# Side-chain replacements in a nanobody against a Branchiibius HxlR-type protein

The target was an HTH hxlR-type domain-containing protein from Branchiibius.

Target sequence: MLIDDAEHGDLAALAELARVLTFRNLRLLELLRQAEAPALPRDLGLTAGDLNAAEKLRILARVGLVRPVPTKPLRYVIEPGVLPRLGKLVARLGAKQAVAVGSVAGASGPTK

Starting nanobody, numbered sequentially along the chain: QVQLVESGGGLAKPGGSLRLSCVATGTDGRVLYRGWYRQAPGKDRELVAEIFSDGITNYADSVKGRFTISRDDAKNAVYLQMSDLKSEDTAVYYCNIYTSYDVDGVQEYDFYWGQGTRVTVSS

Predicted structure:
Amino acid sequence: MLIDDAEHGDLAALAELARVLTFRNLRLLELLRQAEAPALPRDLGLTAGDLNAAEKLRILARVGLVRPVPTKPLRYVIEPGVLPRLGKLVARLGAKQAVAVGSVAGASGPTK
Amino acid sequence: QVQLVESGGGLAKPGGSLRLSCVATGTDGRVLYRGWYRQAPGKDRELVAEIFSDGITNYADSVKGRFTISRDDAKNAVYLQMSDLKSEDTAVYYCNIYTSYDVDGVQEYDFYWGQGTRVTVSS
Repeated sequence: MLIDDAEHGDLAALAELARVLTFRNLRLLELLRQAEAPALPRDLGLTAGDLNAAEKLRILARVGLVRPVPTKPLRYVIEPGVLPRLGKLVARLGAKQAVAVGSVAGASGPTK
Repeated sequence: QVQLVESGGGLAKPGGSLRLSCVATGTDGRVLYRGWYRQAPGKDRELVAEIFSDGITNYADSVKGRFTISRDDAKNAVYLQMSDLKSEDTAVYYCNIYTSYDVDGVQEYDFYWGQGTRVTVSS
């Protein structure tokens, strides 16, 4: 999978992931996550206001971020196991930036 | 390890009834979705019935009024009551579940299929 290659330092794989993770594609991923069920591309597209949701989901499946459920009707789920791995990759990049900022974000909250 | 154990399939006559069960074990997380699908030889696996976490159900047109999906959250089970069976209901029936749990502070989602239980409807 593309995320495997990016995790192992493949710069071309990382660049392709960055190109695929557009704002619109990330919105579809988040809506699919929020669906908490196999979801129809049409329903995701209606919620996102995205007429090309079906094509975008095919691209996300090709790169291994979502999995088609090849049933009638066709639906998608988040690729099992992928979100923690993507989160760790992003967290590594964010940790370098957080060190450079040097701020403590742990303000005490009244409701925790 | 998550395991889905389907049961209740078998041979039935037209007009008869069967009750399918699917029990999930080994889940550490919250079950968000439960579905029943079926696949006849040479055809695509198709939705039969599904039940969402909020209790809303959905059915394929071909089974509305004849099949009923239900769940028992305490047993982590989903059921398919099949009535007025027809020869076109002959298929392998699969349950599935969609789950959510935390891995190192990140929400993880998994989608599992059962092994299938055969239903044969013949005169």

All structures and changes in binding described here came from computation, not from measurement.

## Step 1: N58D

The first replacement put aspartate in place of the binder's Asn58, a CDR2 residue that only grazed target Arg75. The modelled interaction was essentially unchanged. Asp58 found no lasting partner, which suggested that its charge was not placed to pair with the arginine. The starting design remained the parent sequence, the best design so far and the basis for the next step.

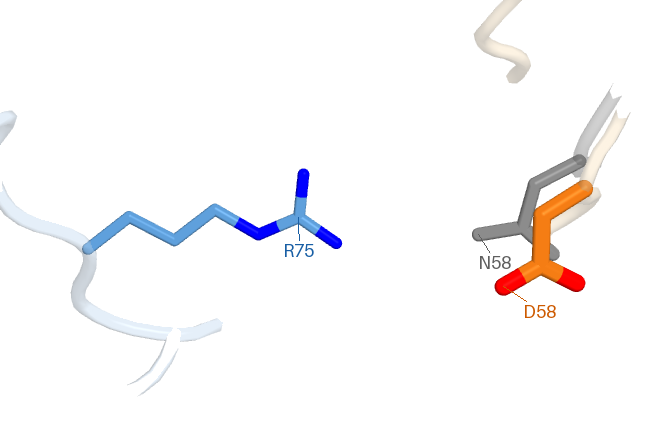
N58D beside target Arg75, with the old side chain in gray, the new one in orange and the target residue in blue. These views use one predicted model apiece and draw its polar contacts as dashes; some don't hold up in repeat predictions, and the text doesn't count them.

## Step 2: V103M

Val103, in the binder's CDR3, had no persistent contact with the target and was changed to methionine. The variant was inferior by the score and was dropped. It could not be placed reliably on the target, and the contacts did not explain the loss.

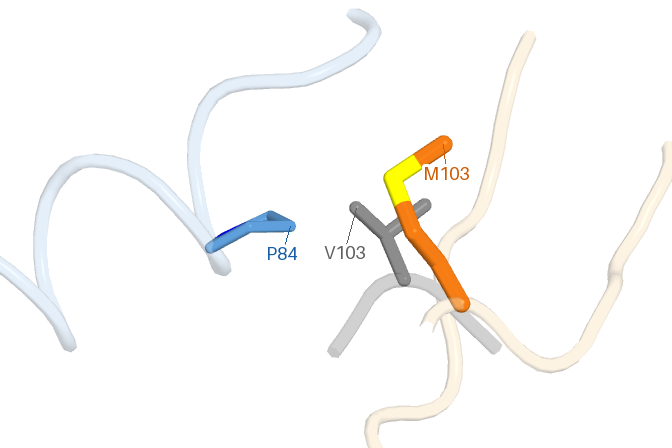
V103M, shown with target Pro84.

## Step 3: R30H, L32R and D104E

Two replacements fell in CDR1, where the binder's Arg30 formed a salt bridge with target Glu36 and Leu32 rested against the same glutamate. Asp104, in CDR3, had no regular partner. The modelled interaction got weaker, and the parent sequence was kept. No dependable complex emerged. Histidine is mostly neutral and may have forfeited the salt bridge, but the three effects could not be separated.

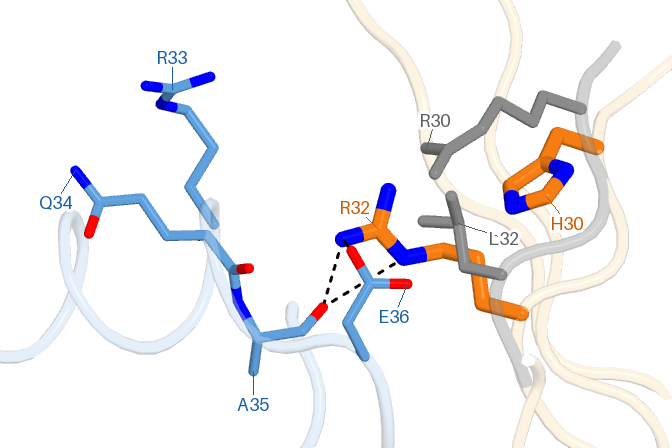
L32R and R30H, with target Arg33, Gln34, Ala35 and Glu36.

## Step 4: Y33H

Histidine replaced the binder's Tyr33, whose ring extended from CDR1 to lie against target Ala37 and Pro38. This was expected to hurt binding and was not retained. The variant's position on the target was uncertain. A smaller, more polar ring probably covered this nonpolar stretch of loop less well.

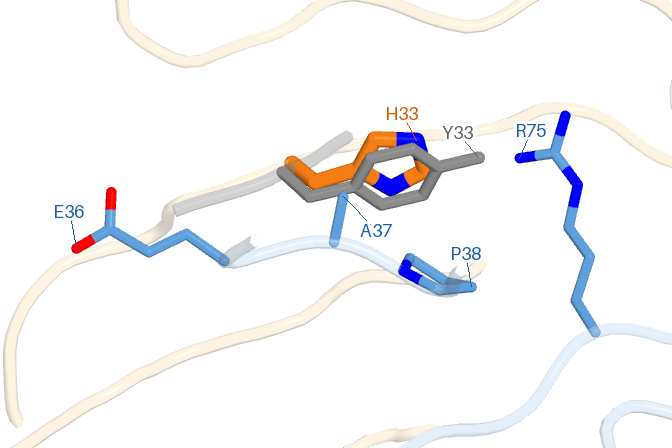
Y33H, with target Glu36, Ala37, Pro38 and Arg75.

## Step 5: Y33W, Y98N and Y109P

Three binder tyrosines changed together. Tyr33 touched target Ala37 and Pro38, while Tyr98 in CDR3 touched target Glu36, Ala37 and Val77. Tyr109, also in CDR3, hydrogen-bonded to target Arg33 and lay against it and Leu83.

By the score, the result was far inferior, and it was discarded. No credible binding mode was found. Two large aromatic surfaces were gone, tryptophan needed more room and proline restricted the backbone, and any of these could have contributed.

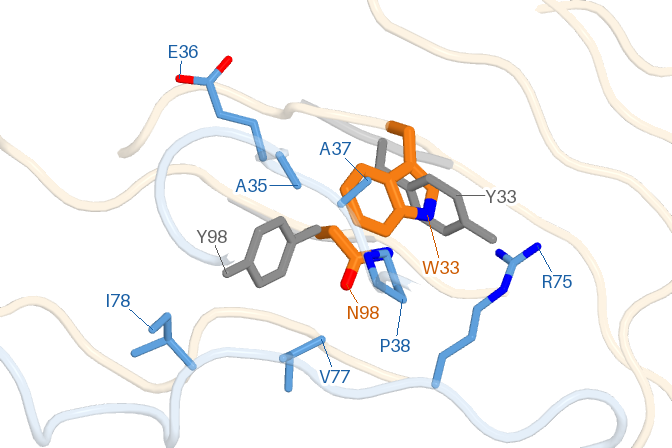
Y33W and Y98N overlaid on the parent's pose, with target residues including Glu36, Ala37, Pro38 and Val77.

## Step 6: E108D

The binder's Glu108, in CDR3, was shortened by one methylene group to aspartate. It had hydrogen-bonded to the backbone of target Gly81 and rested against Gly81 and Pro84. The modelled interaction got much stronger, and the variant became the parent sequence.

Asp108 kept the same contacts, and binder Tyr98 gained a hydrogen bond to the backbone of target Ile78. The shorter, less flexible acid may have seated CDR3 more snugly where the target's loop led into a helix.

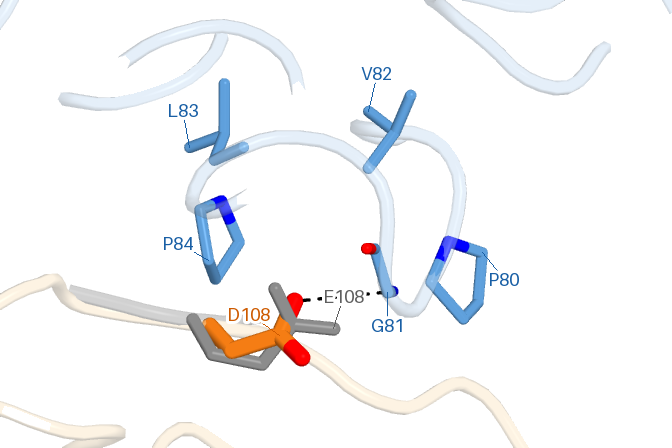
E108D, with the target segment from Pro80 to Pro84.

## Step 7: Q107K and D110V

Both replacements lay in CDR3, where Gln107 brushed target Leu83 and Asp110 scarcely reached target Pro80. The pair was expected to help binding, and both were carried into the parent sequence.

Lys107 formed a salt bridge with target Glu36, and Val110 settled against Pro80. Binder Tyr109 gained packing and a hydrogen bond with Glu36, while binder Arg30 lost its salt bridge there. Either the new charge pairing or a nonpolar neighbor for the proline could have supplied the gain.

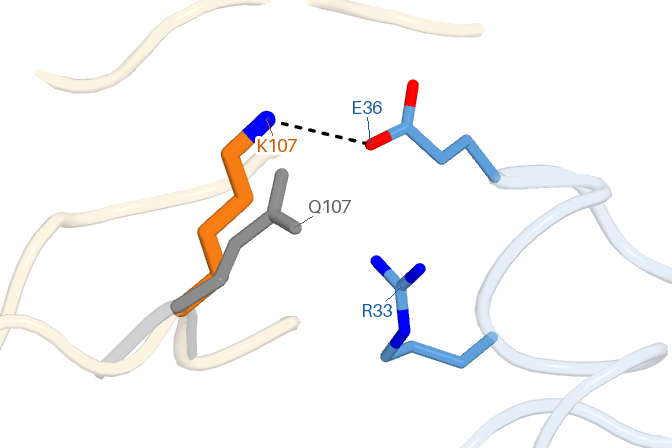
Q107K, with target Arg33 and Glu36.

## Step 8: Y33L

Leucine was tried in place of the binder's Tyr33, the partner of target Ala37 and Pro38. The modelled interaction became much weaker, so tyrosine stayed. No trustworthy placement was obtained. Taken with Y33H, this suggested that neither a ring nor hydrophobicity alone was enough, and that the site suited tyrosine's broad, flat shape.

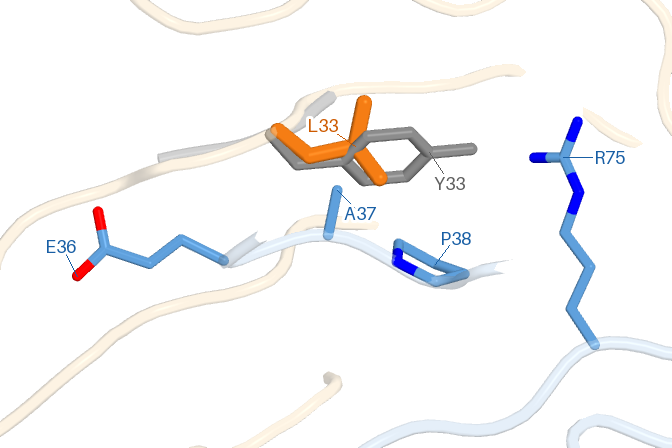
Y33L superimposed on the parent's pose, with target Glu36, Ala37, Pro38 and Arg75.

## Step 9: L32V and Y98F

This step shortened binder Leu32, which touched target Glu36, and removed the hydroxyl from binder Tyr98. The tyrosine had contacted target Glu36, Ala37 and Val77 and hydrogen-bonded to the backbone of Ile78.

The variant scored as far inferior and was set aside, with no well-defined complex to inspect. Phenylalanine cannot make a hydroxyl's hydrogen bond, a plausible cause, although the smaller Val32 may have shared the responsibility.

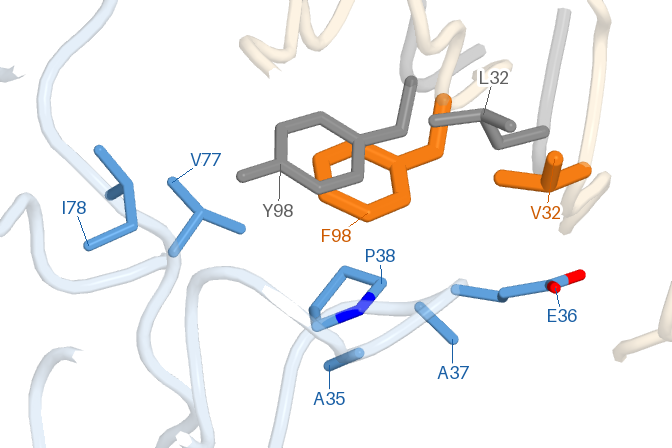
Y98F and L32V, with target residues including Glu36, Ala37, Val77 and Ile78.

## Step 10: K107I and D108E

Isoleucine replaced the binder's Lys107, which was paired with target Glu36. Binder Asp108, bonded to the backbone of target Gly81 and touching Pro84, reverted to glutamate. Together these were expected to hurt binding greatly, and neither was kept. The binding mode was unresolved. Undoing E108D was a likely contributor given step 6, and removing the positive charge may have added to the cost.

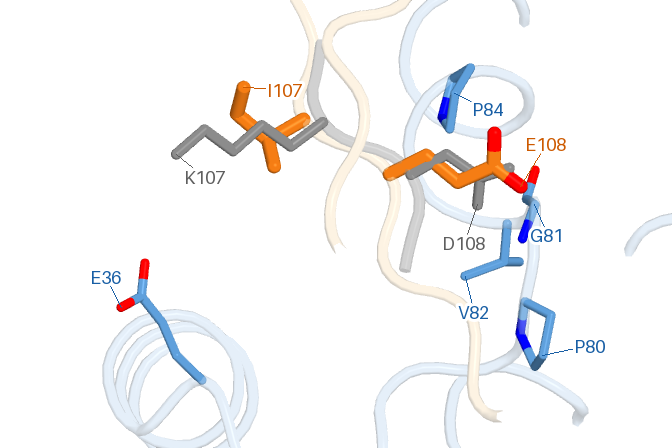
D108E and K107I, with target Glu36, Pro80, Gly81, Val82 and Pro84.

## Step 11: L32R, S53R and F111L

Each CDR received one replacement. Leu32 had leaned on target Glu36, Ser53 had no consistent contact, and Phe111 had covered target Pro38, Val69 and Val77. The combination was superior by the score and became the parent sequence.

Arg32 and Arg53 both formed salt bridges with target Glu36, and Arg32 also packed against it. Leu111 kept only the Val69 contact, while binder Tyr98 now reached target Pro38. Added positive charge around the glutamate was a reasonable explanation, though no replacement was isolated. L32R had also been in the weaker variant of step 3, so the accompanying changes apparently mattered.

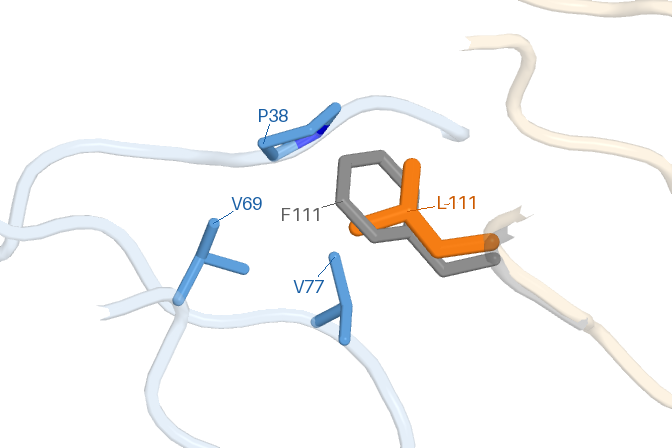
F111L, with target Pro38, Val69 and Val77.

## Step 12: Y98W, V103F and D108L

Three CDR3 residues were replaced. Tyr98 had contacted target Glu36, Ala37, Pro38 and Val77 and bonded to the Ile78 backbone. Val103 and Asp108 both touched target Pro84 in this parent, and Asp108 also bonded to the Gly81 backbone.

A much weaker modelled interaction ruled the variant out, and it had no reliable docked arrangement. Extra bulk and disruption of the hydrogen bonds to the target's backbone were both possible causes.

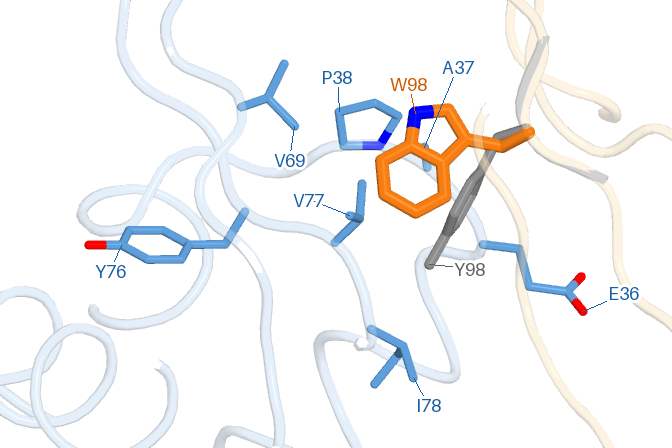
Y98W overlaid on the parent's pose, with target residues including Glu36, Pro38, Val69, Val77 and Ile78.

## Step 13: Y98W

Tryptophan was next introduced alone at binder Tyr98, which linked the target's Glu36–Pro38 loop with Val77 and the Ile78 backbone. This single replacement was far inferior by the score and was rejected.

Trp98 still touched target Ala37, Pro38 and Val77, but lost Glu36 and the hydrogen bond to Ile78. Neighboring contacts shifted too. Binder Tyr109 traded its hydrogen bonds with target Arg33 and Glu36 for one to the Arg33 backbone, and binder Arg32 stopped packing on Glu36. New contacts from binder Tyr33 to target Arg75 and from binder Leu111 to target Pro38 did not compensate. The site seemed to need both tyrosine's size and its hydroxyl.

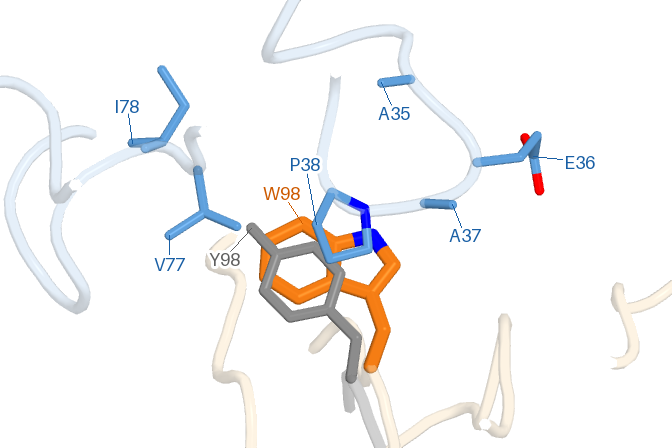
Y98W, with target Ala35 through Pro38, Val77 and Ile78.

## Step 14: R32L, K107T and D108E

Before replacement, binder Arg32 packed and formed a salt bridge with target Glu36. Binder Lys107 by now only skimmed target Arg33, Glu36, Leu83 and Pro84, while Asp108 held its contacts with target Gly81 and Pro84. The changes were expected to hurt considerably, and the parent sequence stood.

The nanobody adopted a different pose. Leu32 touched Glu36 without a charge pair, Thr107 grazed target Arg33, and Glu108 had no stable contact. This again fitted a preference for the shorter acid, although the lost salt bridge could also have mattered.

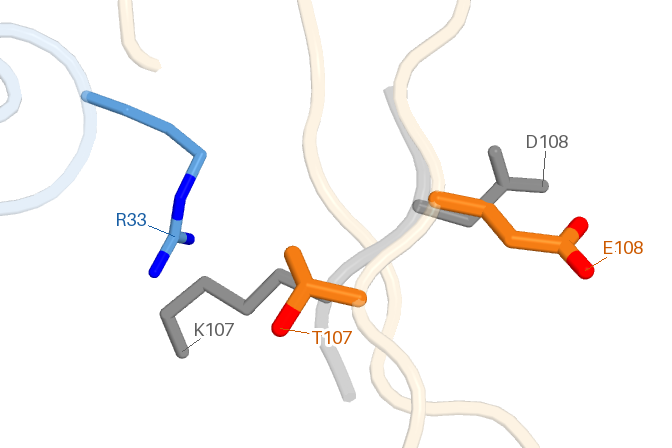
D108E and K107T near target Arg33, with the parent binder laid onto the variant's pose.

## Step 15: R32G, Y109V and L111G

Three binder side chains were trimmed or removed. Arg32 had paired with target Glu36, and Leu111 had touched target Val69. Tyr109 had lain against target Arg33, Glu36, Ile78 and Leu83, hydrogen-bonding to the first two. The modelled interaction weakened sharply, and the variant was abandoned.

Neither glycine held a contact, and Val109 touched only Glu36. Binder Tyr98 lost its packing on Glu36 and Ala37 and its bond to Ile78. Binder Ser100 and Lys107 picked up contacts with Glu36, but the lysine also approached the like charge of target Arg33. Removing so much side-chain volume probably left CDR3 poorly supported.

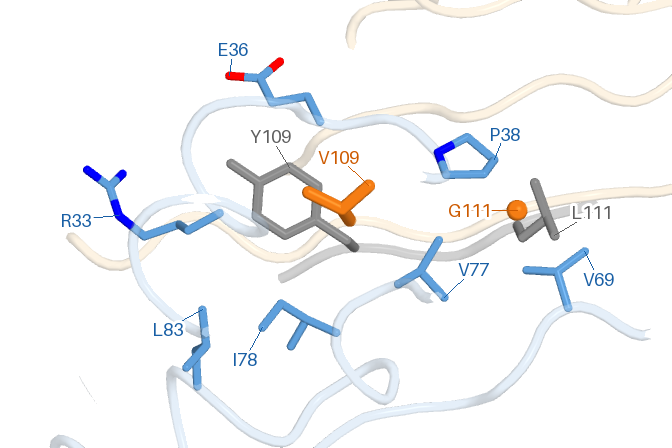
Y109V and L111G, with target residues including Arg33, Glu36, Val69, Ile78 and Leu83.

## Step 16: Y98F and L111R

Phenylalanine replaced binder Tyr98, the hydrogen-bond partner of target Ile78, and arginine replaced binder Leu111, which touched target Val69. The score placed this variant as far inferior, and it was not kept. Its contacts could not be assigned with confidence. The missing hydroxyl, shared with step 9, was one likely cost, and a charge beside nonpolar Val69 was another.

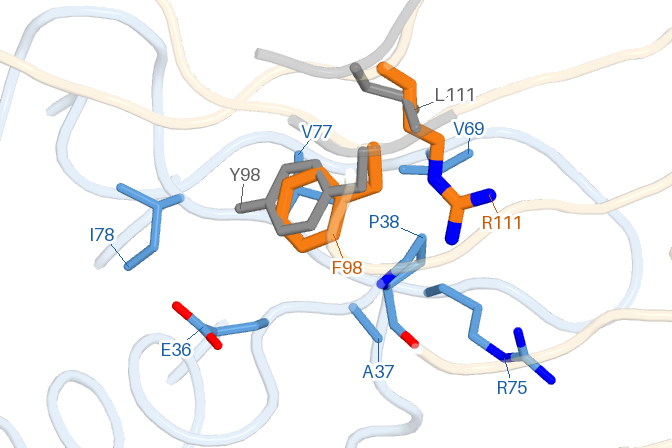
Y98F and L111R superimposed on the parent's pose, with target residues including Pro38, Val69, Val77 and Ile78.

## Step 17: Y98K, D104W and D108R

These replacements altered three polar contacts of CDR3. Tyr98 and Asp108 had bonded to the target backbone at Ile78 and Gly81, respectively, and Asp104 formed a salt bridge with target Lys88 in this parent. The set was expected to hurt binding severely and was discarded. No convincing complex was predicted. Losing the aromatic ring, removing one acid and reversing the charge of the other could each have been damaging.

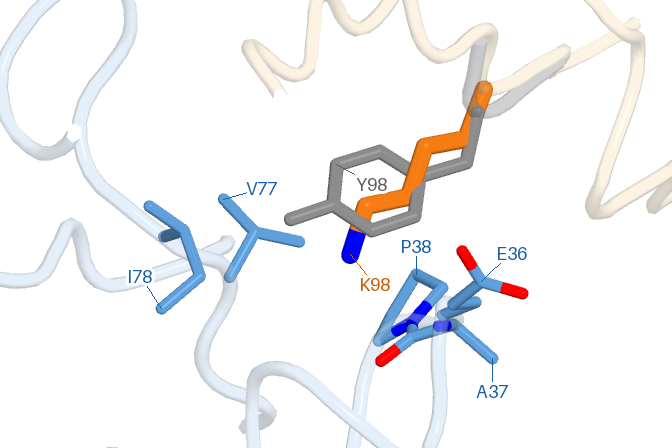
Y98K overlaid on the parent's pose, with target Glu36, Ala37, Pro38, Val77 and Ile78.

## The final design: L32R, S53R, Q107K, E108D, D110V and F111L

The best design overall came from step 11. Its modelled interaction was much stronger than that of the starting nanobody, and its interface was predicted with confidence.

Final sequence: QVQLVESGGGLAKPGGSLRLSCVATGTDGRVRYRGWYRQAPGKDRELVAEIFRDGITNYADSVKGRFTISRDDAKNAVYLQMSDLKSEDTAVYYCNIYTSYDVDGVKDYVLYWGQGTRVTVSS

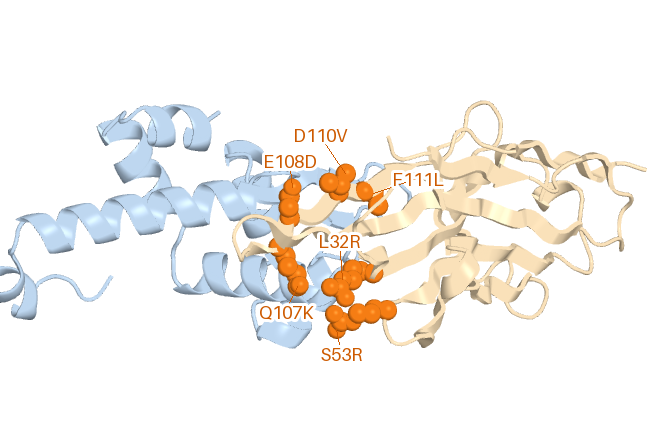
The whole final complex, with the target in pale blue, the binder in pale orange and the side chains that differ from the start as orange spheres.

## What this target wanted from a binder

The predictions most clearly favored two CDR3 side chains that hydrogen-bonded to the target's backbone: tyrosine at 98, reaching Ile78, and the short acid aspartate at 108, reaching Gly81. They also favored tyrosine at binder position 33, over target Ala37 and Pro38. Each preference was supported by a single replacement.

Combined replacements gave less direct support for positive side chains around target Glu36, with arginines at binder positions 32 and 53 and a more loosely engaged lysine at 107. They also pointed to keeping Tyr109 against target Arg33, Glu36 and Leu83, and a nonpolar residue at 111 beside target Val69. Other contacts persisted but were never tested, including the framework against target Thr71 and Lys72, binder Phe52 on target Ala37, and binder Glu50 paired with target Arg75.

The predictions disfavored tryptophan at binder position 98, histidine or leucine at 33, glutamate at 108 and methionine at 103. Every combination that removed Tyr98, Asp108 or Tyr109 also fared much worse. Even conservative replacements called for caution at this interface, where one methylene group made a large difference to predicted binding.